# Reshaping a minibinder against a TauD/TfdA-like protein

Our target was a bacterial TauD/TfdA-like domain-containing protein: MTTQAPQLRPLGAALGTEALGIDLSKPLEDGIFAWIQGVFAEHPVLVFRDQDVGAAELAAFGRRFGTPRPHALIKYRHADCPEVSWLTNVDETGKTDWYGVKRATDWHTDSTYEDTLPLLAMLHAKEVPSEKGGTMFADMGAAFEALPEARKQLLSGLTGLHGRSTGPAGERLYGDDKGVTEKKYQEVPWPAVTRHPVTGRPILFVNPMHTHGFVGMKREEAWPLIEELAEHATQERFVYYHRWRVGDVLMWDERATMHRGAGDYRPNERRIMLRTIVYLN

Our starting design was a 90-residue minibinder: MEPKLAAKLVRELESGDELIVDLYRKGDNVIIIAFINGKKVASVEVNLTEDYEEKTMDLMFRVFGPSDDDVDAVETYELVVKQLDKIKAQ

This is the structural model for those sequences.
Amino acid sequence: MTTQAPQLRPLGAALGTEALGIDLSKPLEDGIFAWIQGVFAEHPVLVFRDQDVGAAELAAFGRRFGTPRPHALIKYRHADCPEVSWLTNVDETGKTDWYGVKRATDWHTDSTYEDTLPLLAMLHAKEVPSEKGGTMFADMGAAFEALPEARKQLLSGLTGLHGRSTGPAGERLYGDDKGVTEKKYQEVPWPAVTRHPVTGRPILFVNPMHTHGFVGMKREEAWPLIEELAEHATQERFVYYHRWRVGDVLMWDERATMHRGAGDYRPNERRIMLRTIVYLN
Amino acid sequence: MEPKLAAKLVRELESGDELIVDLYRKGDNVIIIAFINGKKVASVEVNLTEDYEEKTMDLMFRVFGPSDDDVDAVETYELVVKQLDKIKAQ
């Protein structure tokens, strides 16, 4: 295969950029990897089409950026490469895996309830439905920039509180505010506005799945604000719907986006991806 | 016809909370009721002649939330489906 010099091609108006001329099945030269890093800083959803790679090559690419971590659920770990997991709507017998169908179909940012944030994540499409079955991404930097100045100033002074599924979209039935459990919400603090570590751009760092409050703000005030921000940030002008092709490797910046599965495909059609989530060393 | 208790699952969750899932059979229907620390949090009714796996997963999402990578949700789902399979085979 003759590889041309790396180039970029827009895929969507808000987000979504294709990187052409890169073969992820082979070790990347340092100059090409540096180019990818620079592009990714400006293009937080980056797509490499037509990649003929397996779990080992995907993991090796992820290791250039940081540390891929194994999936919490052992059953989804790739047998030969536990740093990579299956995202699949079918089990080993070919029967529908309803967890796979329904997981991750609400707007979220991964792992904001943990002490460390993921840097990026990747999906590699092995099988895709005949229609739809996309993944949606919201540009949280553009969303912040478009807010009224008063909202920008308010948010810049706030610290968000994060816990697993404790936000308005993800509220667990046995949370403290329902009086049914003694479990306390996790209260992992992150600024409501962060700065991209490379570009310095401000980013709205609030998601409706895991953000449940702000320091010093009552719930009856915080929840409507979180919902307002989520509704704002997921307007069509900030959102990219990625239409999967077999062989796609899509990489996204966990610190700069929200995402969700579109949940719009027929569950009896196969949708099978390899996934890795990469943390800073 | 009155529902009869057909199965009971008891689990300690990662949080330390106690989950109880009761399965009450009434003919071809099973009422699945989830309790956290003794308080009812959600229920669903499934029909054993139909595909009951989807509704069971919907119950898990009502109990645990829809977040990704939830070990408690997936493991509970698998145990409940296994019990439904056993009840159906009777």

Let's begin with the site, bearing one thing in mind. Every structure and binding outcome here was computed, not measured.

The binder's first helix lay against target W98, Y99 and K102, two aromatic rings and a positive charge. The following loop brought binder D68 and D69 among target arginines R103, R164 and R275. The second helix rested on target A72, L73 and Y99, while the binder's strands met target Y174 and V180. Each trial mutated the best design so far, which we'll call the baseline.

## Trial 1: D58Y

Our model suggested that D58Y severely hindered recognition of the target. In the first helix, binder D58 had formed a salt bridge with target K102. With tyrosine there, the binder could not be placed reliably, so we can only infer that the lost charge, the bulky ring or both were responsible.

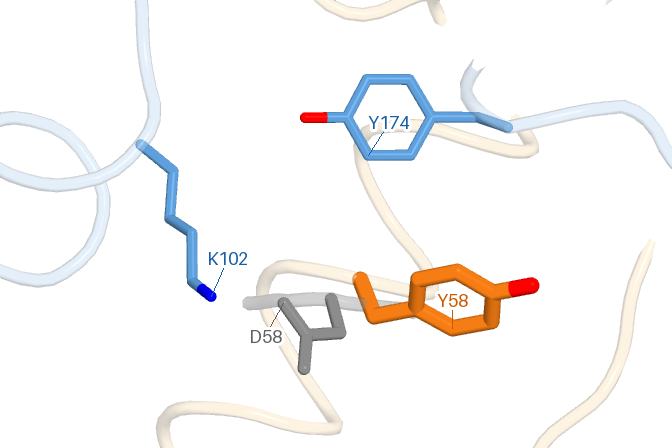
D58Y beside target K102 and Y174, with the old side chain gray, the new one orange and target residues blue. Each close-up shows one of several predicted models, with close polar atoms joined by dashes; the text counts only contacts that most of the models share.

## Trial 2: D17Q and E54Y

Relative to the baseline, the design with D17Q and E54Y was predicted to bind far worse. Binder position 17, on the second strand, only grazed the target before and after. In the first helix, Y54 still lay against target W98 and K102 but lacked the glutamate's salt bridge to that lysine. That loss was a plausible cause, though the mutations were not separated.

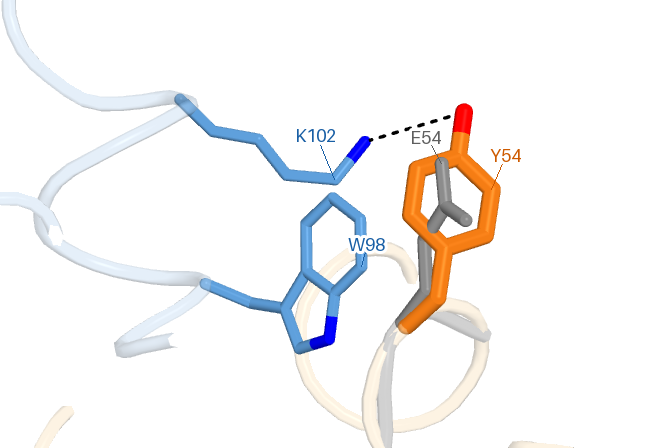
E54Y beside target W98 and K102.

## Trial 3: N37D and F64L

Next came N37D with F64L, and predicted binding improved. Binder loop residue N37 had brushed target T181, and F64 in the first helix had made a backbone hydrogen bond to target R172. Neither replacement kept a lasting contact. Elsewhere, binder E14 gained a salt bridge to target R164, and binder V41 a backbone hydrogen bond to target G175, so the benefit may have been indirect. Both mutations entered the baseline.

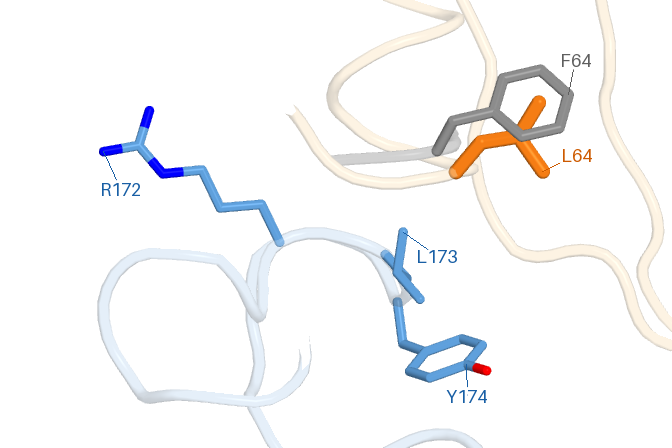
F64L beside target R172, L173 and Y174.

## Trial 4: E53L and D68I

Given E53L and D68I, the binder was expected to bind worse. In the first helix, position 53 traded a salt bridge with target K95 for a glancing touch on target W98. In the loop, I68 packed against target R103 and A104 but lost the aspartate's bridges to target R103 and R275. Hydrophobic contact apparently repaid the lost charge pairs poorly, though either mutation could have dominated.

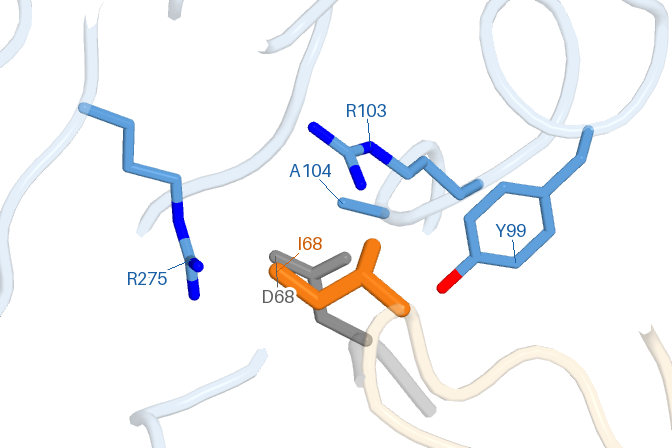
D68I beside target Y99, R103, A104 and R275.

## Trial 5: D58N and A73L

Following D58N and A73L, computed affinity increased. Binder N58 replaced the salt bridge to target K102 with a hydrogen bond and packing. On the binder's second helix, the new leucine reached target Y99, where alanine had made no consistent contact.

We can't divide the credit, but position 58 evidently could do without a charge, which pointed to bulk as the earlier tyrosine's problem. Both mutations were carried forward.

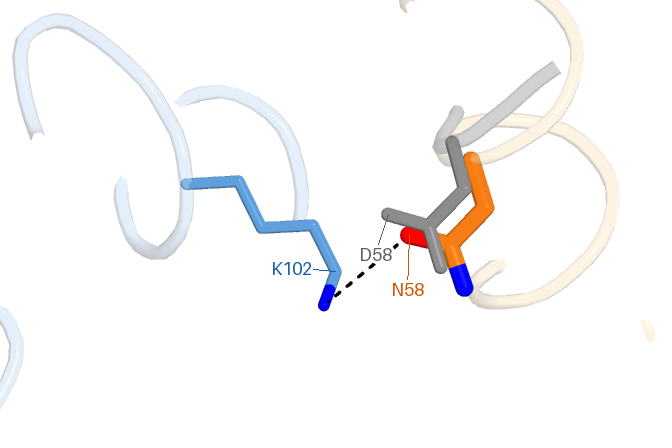
D58N beside target K102.

## Trial 6: R62N and V74L

The model suggested that R62N with V74L hindered recognition. Binder R62, in the first helix, had rested against target Y174, whereas asparagine only skimmed target L173. In the second helix, L74 kept the valine's contacts with target L73 and Y99 and added target Y76. Losing the arginine's packing, or crowding by the larger leucine, may have outweighed that addition.

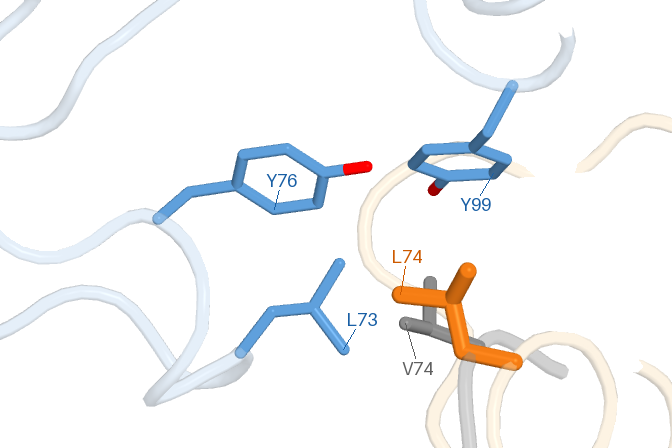
V74L beside target L73, Y76 and Y99.

## Trial 7: E54I

Compared with the baseline, E54I was predicted to bind far worse. Isoleucine still touched target W98 but lost both the packing and the salt bridge with target K102. The binder shifted, and its P66 left target G170. This single mutation suggested that the glutamate helped hold the first helix in position.

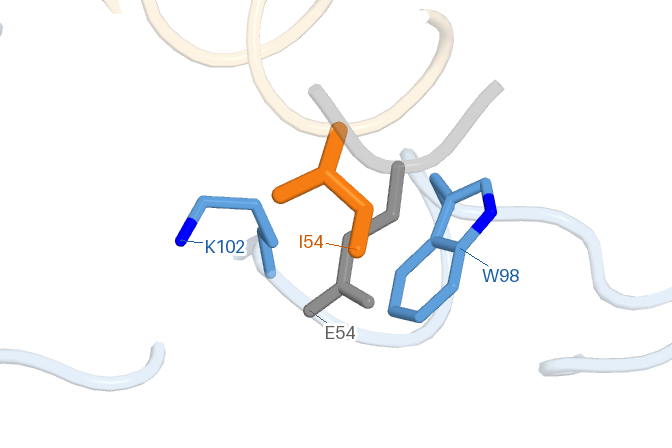
E54I beside target W98 and K102.

## Trial 8: V63F and D68E

For V63F with D68E, modelled binding worsened. Binder F63, in the first helix, scarcely reached target Y174, where valine had had no steady partner. Binder E68 kept the salt bridge to target R275, but lost the one to target R103 and the hydrogen bonds to target Y99 and R164. It also sat near the like charge of target D110. The longer acid may have fitted less well, although F63 could have contributed.

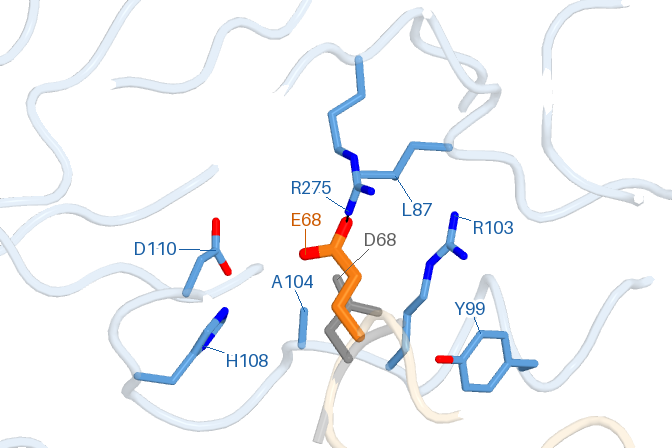
D68E among target residues including Y99, R103, D110 and R275.

## Trial 9: M57Y

With M57Y, the binder was expected to bind much more weakly. Binder M57, in the first helix, had nestled against target W98 and Y99. Tyrosine kept both and added target K102, but the binder moved, and its F61 came away from target Y99 and K102. The rigid ring probably needed more room than flexible methionine, at its neighbor's expense.

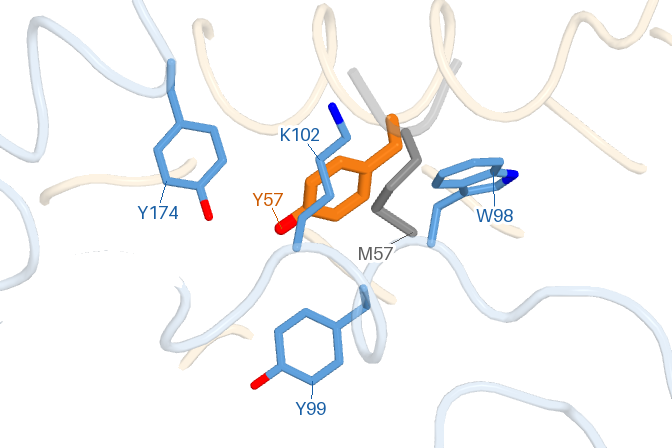
M57Y beside target W98, Y99, K102 and Y174.

## Trial 10: S67A

After S67A, predicted affinity rose above the baseline. This binder loop serine had hydrogen-bonded to target R164 and S165. Alanine gave up those bonds, stayed against target S165 and gained packing with target M209. A hydroxyl pays a price for leaving water, so perhaps a plain methyl group suited this spot beside methionine better. S67A joined the baseline.

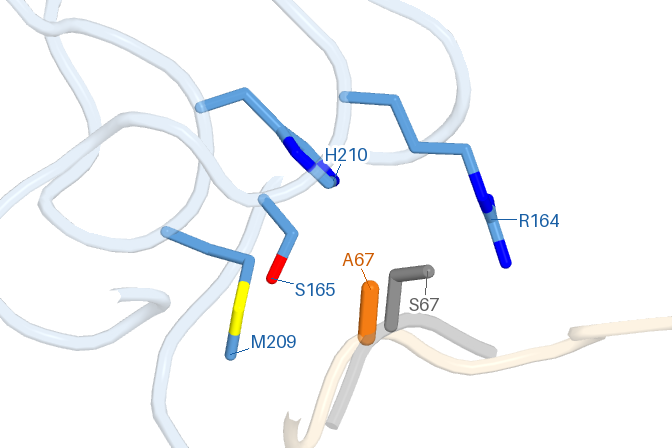
S67A beside target R164, S165, M209 and H210.

## Trial 11: G16D and D17W

Our model indicated that G16D with D17W impaired recognition. On the binder's second strand, position 16 remained at the fringe of the interface. Position 17 exchanged a salt bridge with target K184 for packing against target Y174 and K183. New salt bridges also appeared elsewhere, so the contacts did not clearly explain the decline.

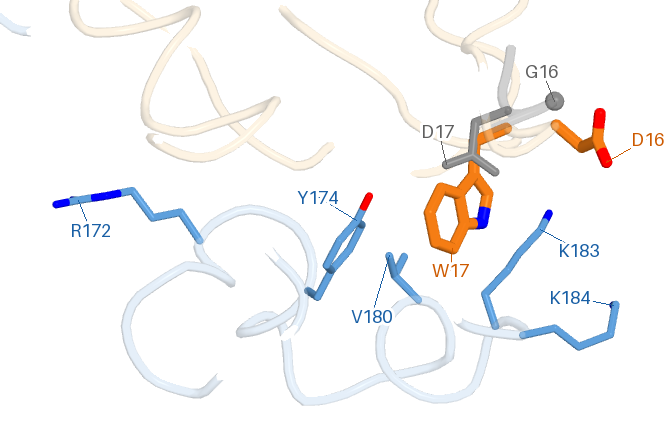
G16D and D17W beside target R172, Y174, V180, K183 and K184.

## Trial 12: F61M

Relative to the baseline, F61M was predicted to bind about the same. In the first helix, binder F61 had touched target Y99 and K102, and methionine kept only the lysine contact. Binder E14 meanwhile gained a bridge to target R164. The ring seemed dispensable, but with no gain, the baseline kept phenylalanine.

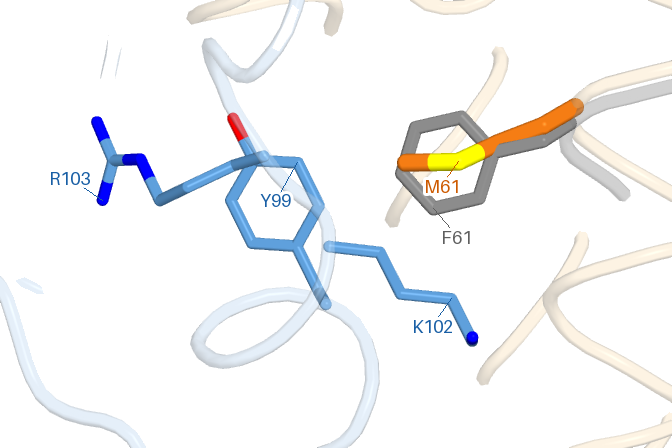
F61M beside target Y99, K102 and R103.

## Trial 13: R62K and V74A

Then came R62K with V74A, and computed binding worsened sharply. Binder K62 lost the backbone hydrogen bond that arginine had made with target L173. Binder A74 still touched target L73 and Y99, but binder F61 and D68 lost contacts with that tyrosine. Alanine may have been too small to support the packing there, though this pair did not isolate it.

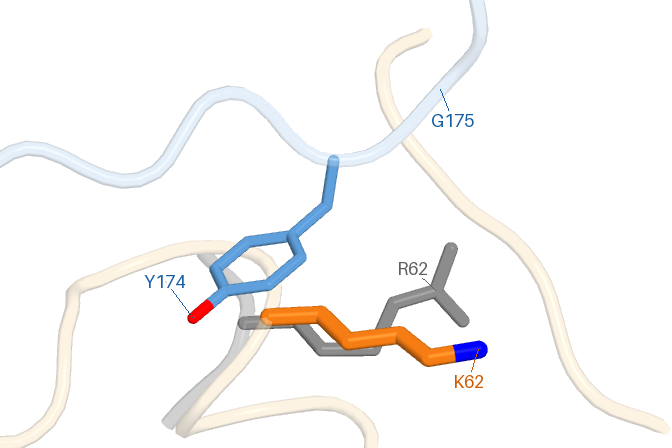
R62K beside target Y174 and G175.

## Trial 14: R62A

Given R62A, the binder was expected to bind much as before. Alanine packed against target L173 in place of the backbone hydrogen bond. So binder position 62 apparently needed neither length nor charge. That shifted suspicion in trials 6 and 13 toward the mutations at binder V74, without proving the case. The baseline retained R62.

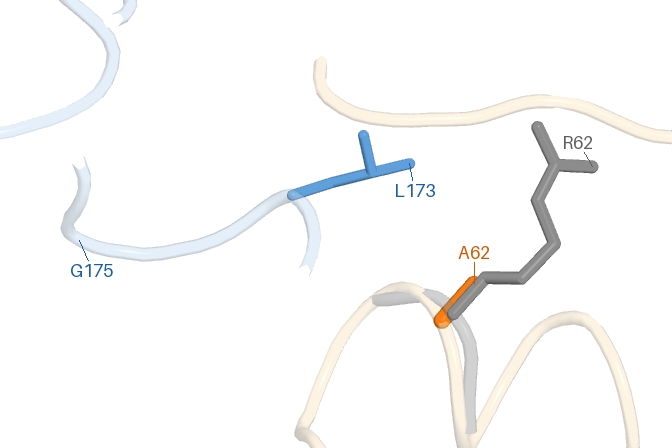
R62A beside target L173 and G175.

## Trial 15: M57V

Following M57V, predicted affinity was roughly maintained. Valine preserved the packing against target W98 and Y99, although binder N58 lost its hold on target K102. Set beside M57Y, this suggested that a modest hydrophobic side chain sufficed where a large ring intruded. Methionine stayed.

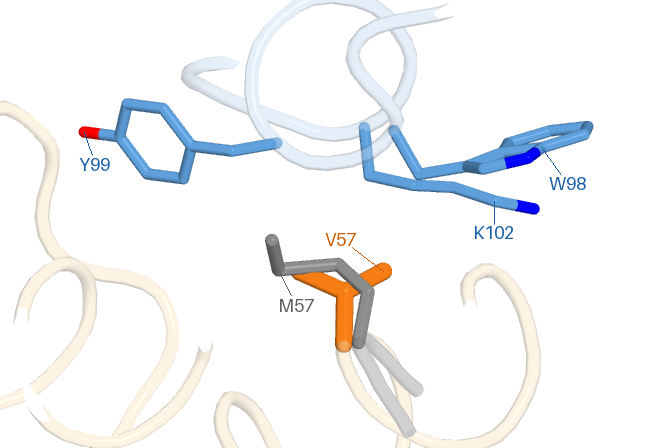
M57V beside target W98, Y99 and K102.

## Trial 16: K39M and E54G

The model suggested that K39M with E54G greatly hindered recognition. Binder position 39, on the fourth strand, made only faint contact either way. Glycine at binder position 54 lost the salt bridge to target K102 and most of the packing against it and target W98. Since glycine also tends to destabilize helices, it was the likelier cause.

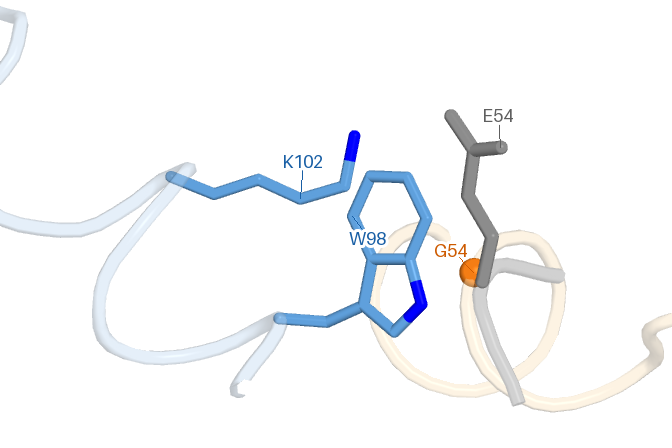
E54G beside target W98 and K102.

## Trial 17: E54W

Against the baseline, E54W was predicted to bind worse. Tryptophan covered target W98 and K102 but could not form the salt bridge. Its broad surface may have softened the loss, which was smaller than with isoleucine. Still, every design lacking binder E54 fell behind, consistent with a need for its charge.

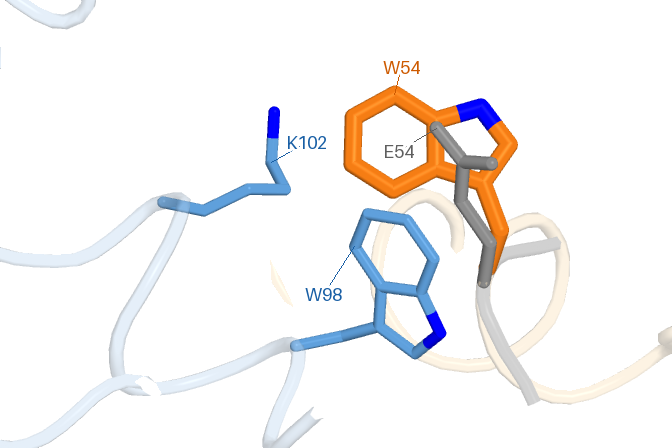
E54W beside target W98 and K102.

## What this target wants from a binder

The best design came from trial 10 and carried N37D, D58N, F64L, S67A and A73L. It was predicted to bind far better than the start, with a confidently modelled interface.

Its sequence was: MEPKLAAKLVRELESGDELIVDLYRKGDNVIIIAFIDGKKVASVEVNLTEDYEEKTMNLMFRVLGPADDDVDLVETYELVVKQLDKIKAQ

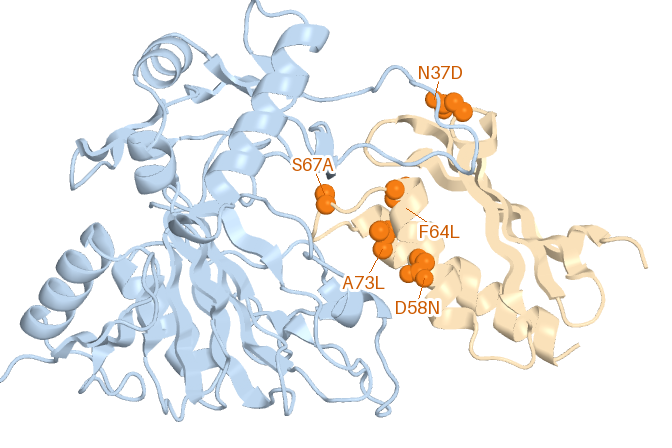
The final complex, with the target pale blue, the binder pale orange and side chains that differ from the start as orange spheres.

So what should we take away? Along the binder's first helix, the predictions favored glutamate at 54 to pair with target K102, and a compact polar residue at 58 beside that same lysine. They accepted methionine or valine at 57 against target W98 and Y99, and phenylalanine or methionine at 61.

In the binder's loop, they favored alanine at 67 against target M209. Evidence from paired mutations also supported aspartate at 68 for target R103 and R275, and binder L73 and V74 against target Y99. Binder D69 and D70 bridged to the target's arginines, and binder E53, E78 and D17 to its lysines, but none was tested alone.

The predictions argued against removing the charge at binder position 54, putting tyrosine at 57 or 58 and, less certainly, replacing D68 or resizing V74. Overall, they favored well-placed acids facing the target's positive charges, with hydrophobic side chains sized to fit around its aromatic rings.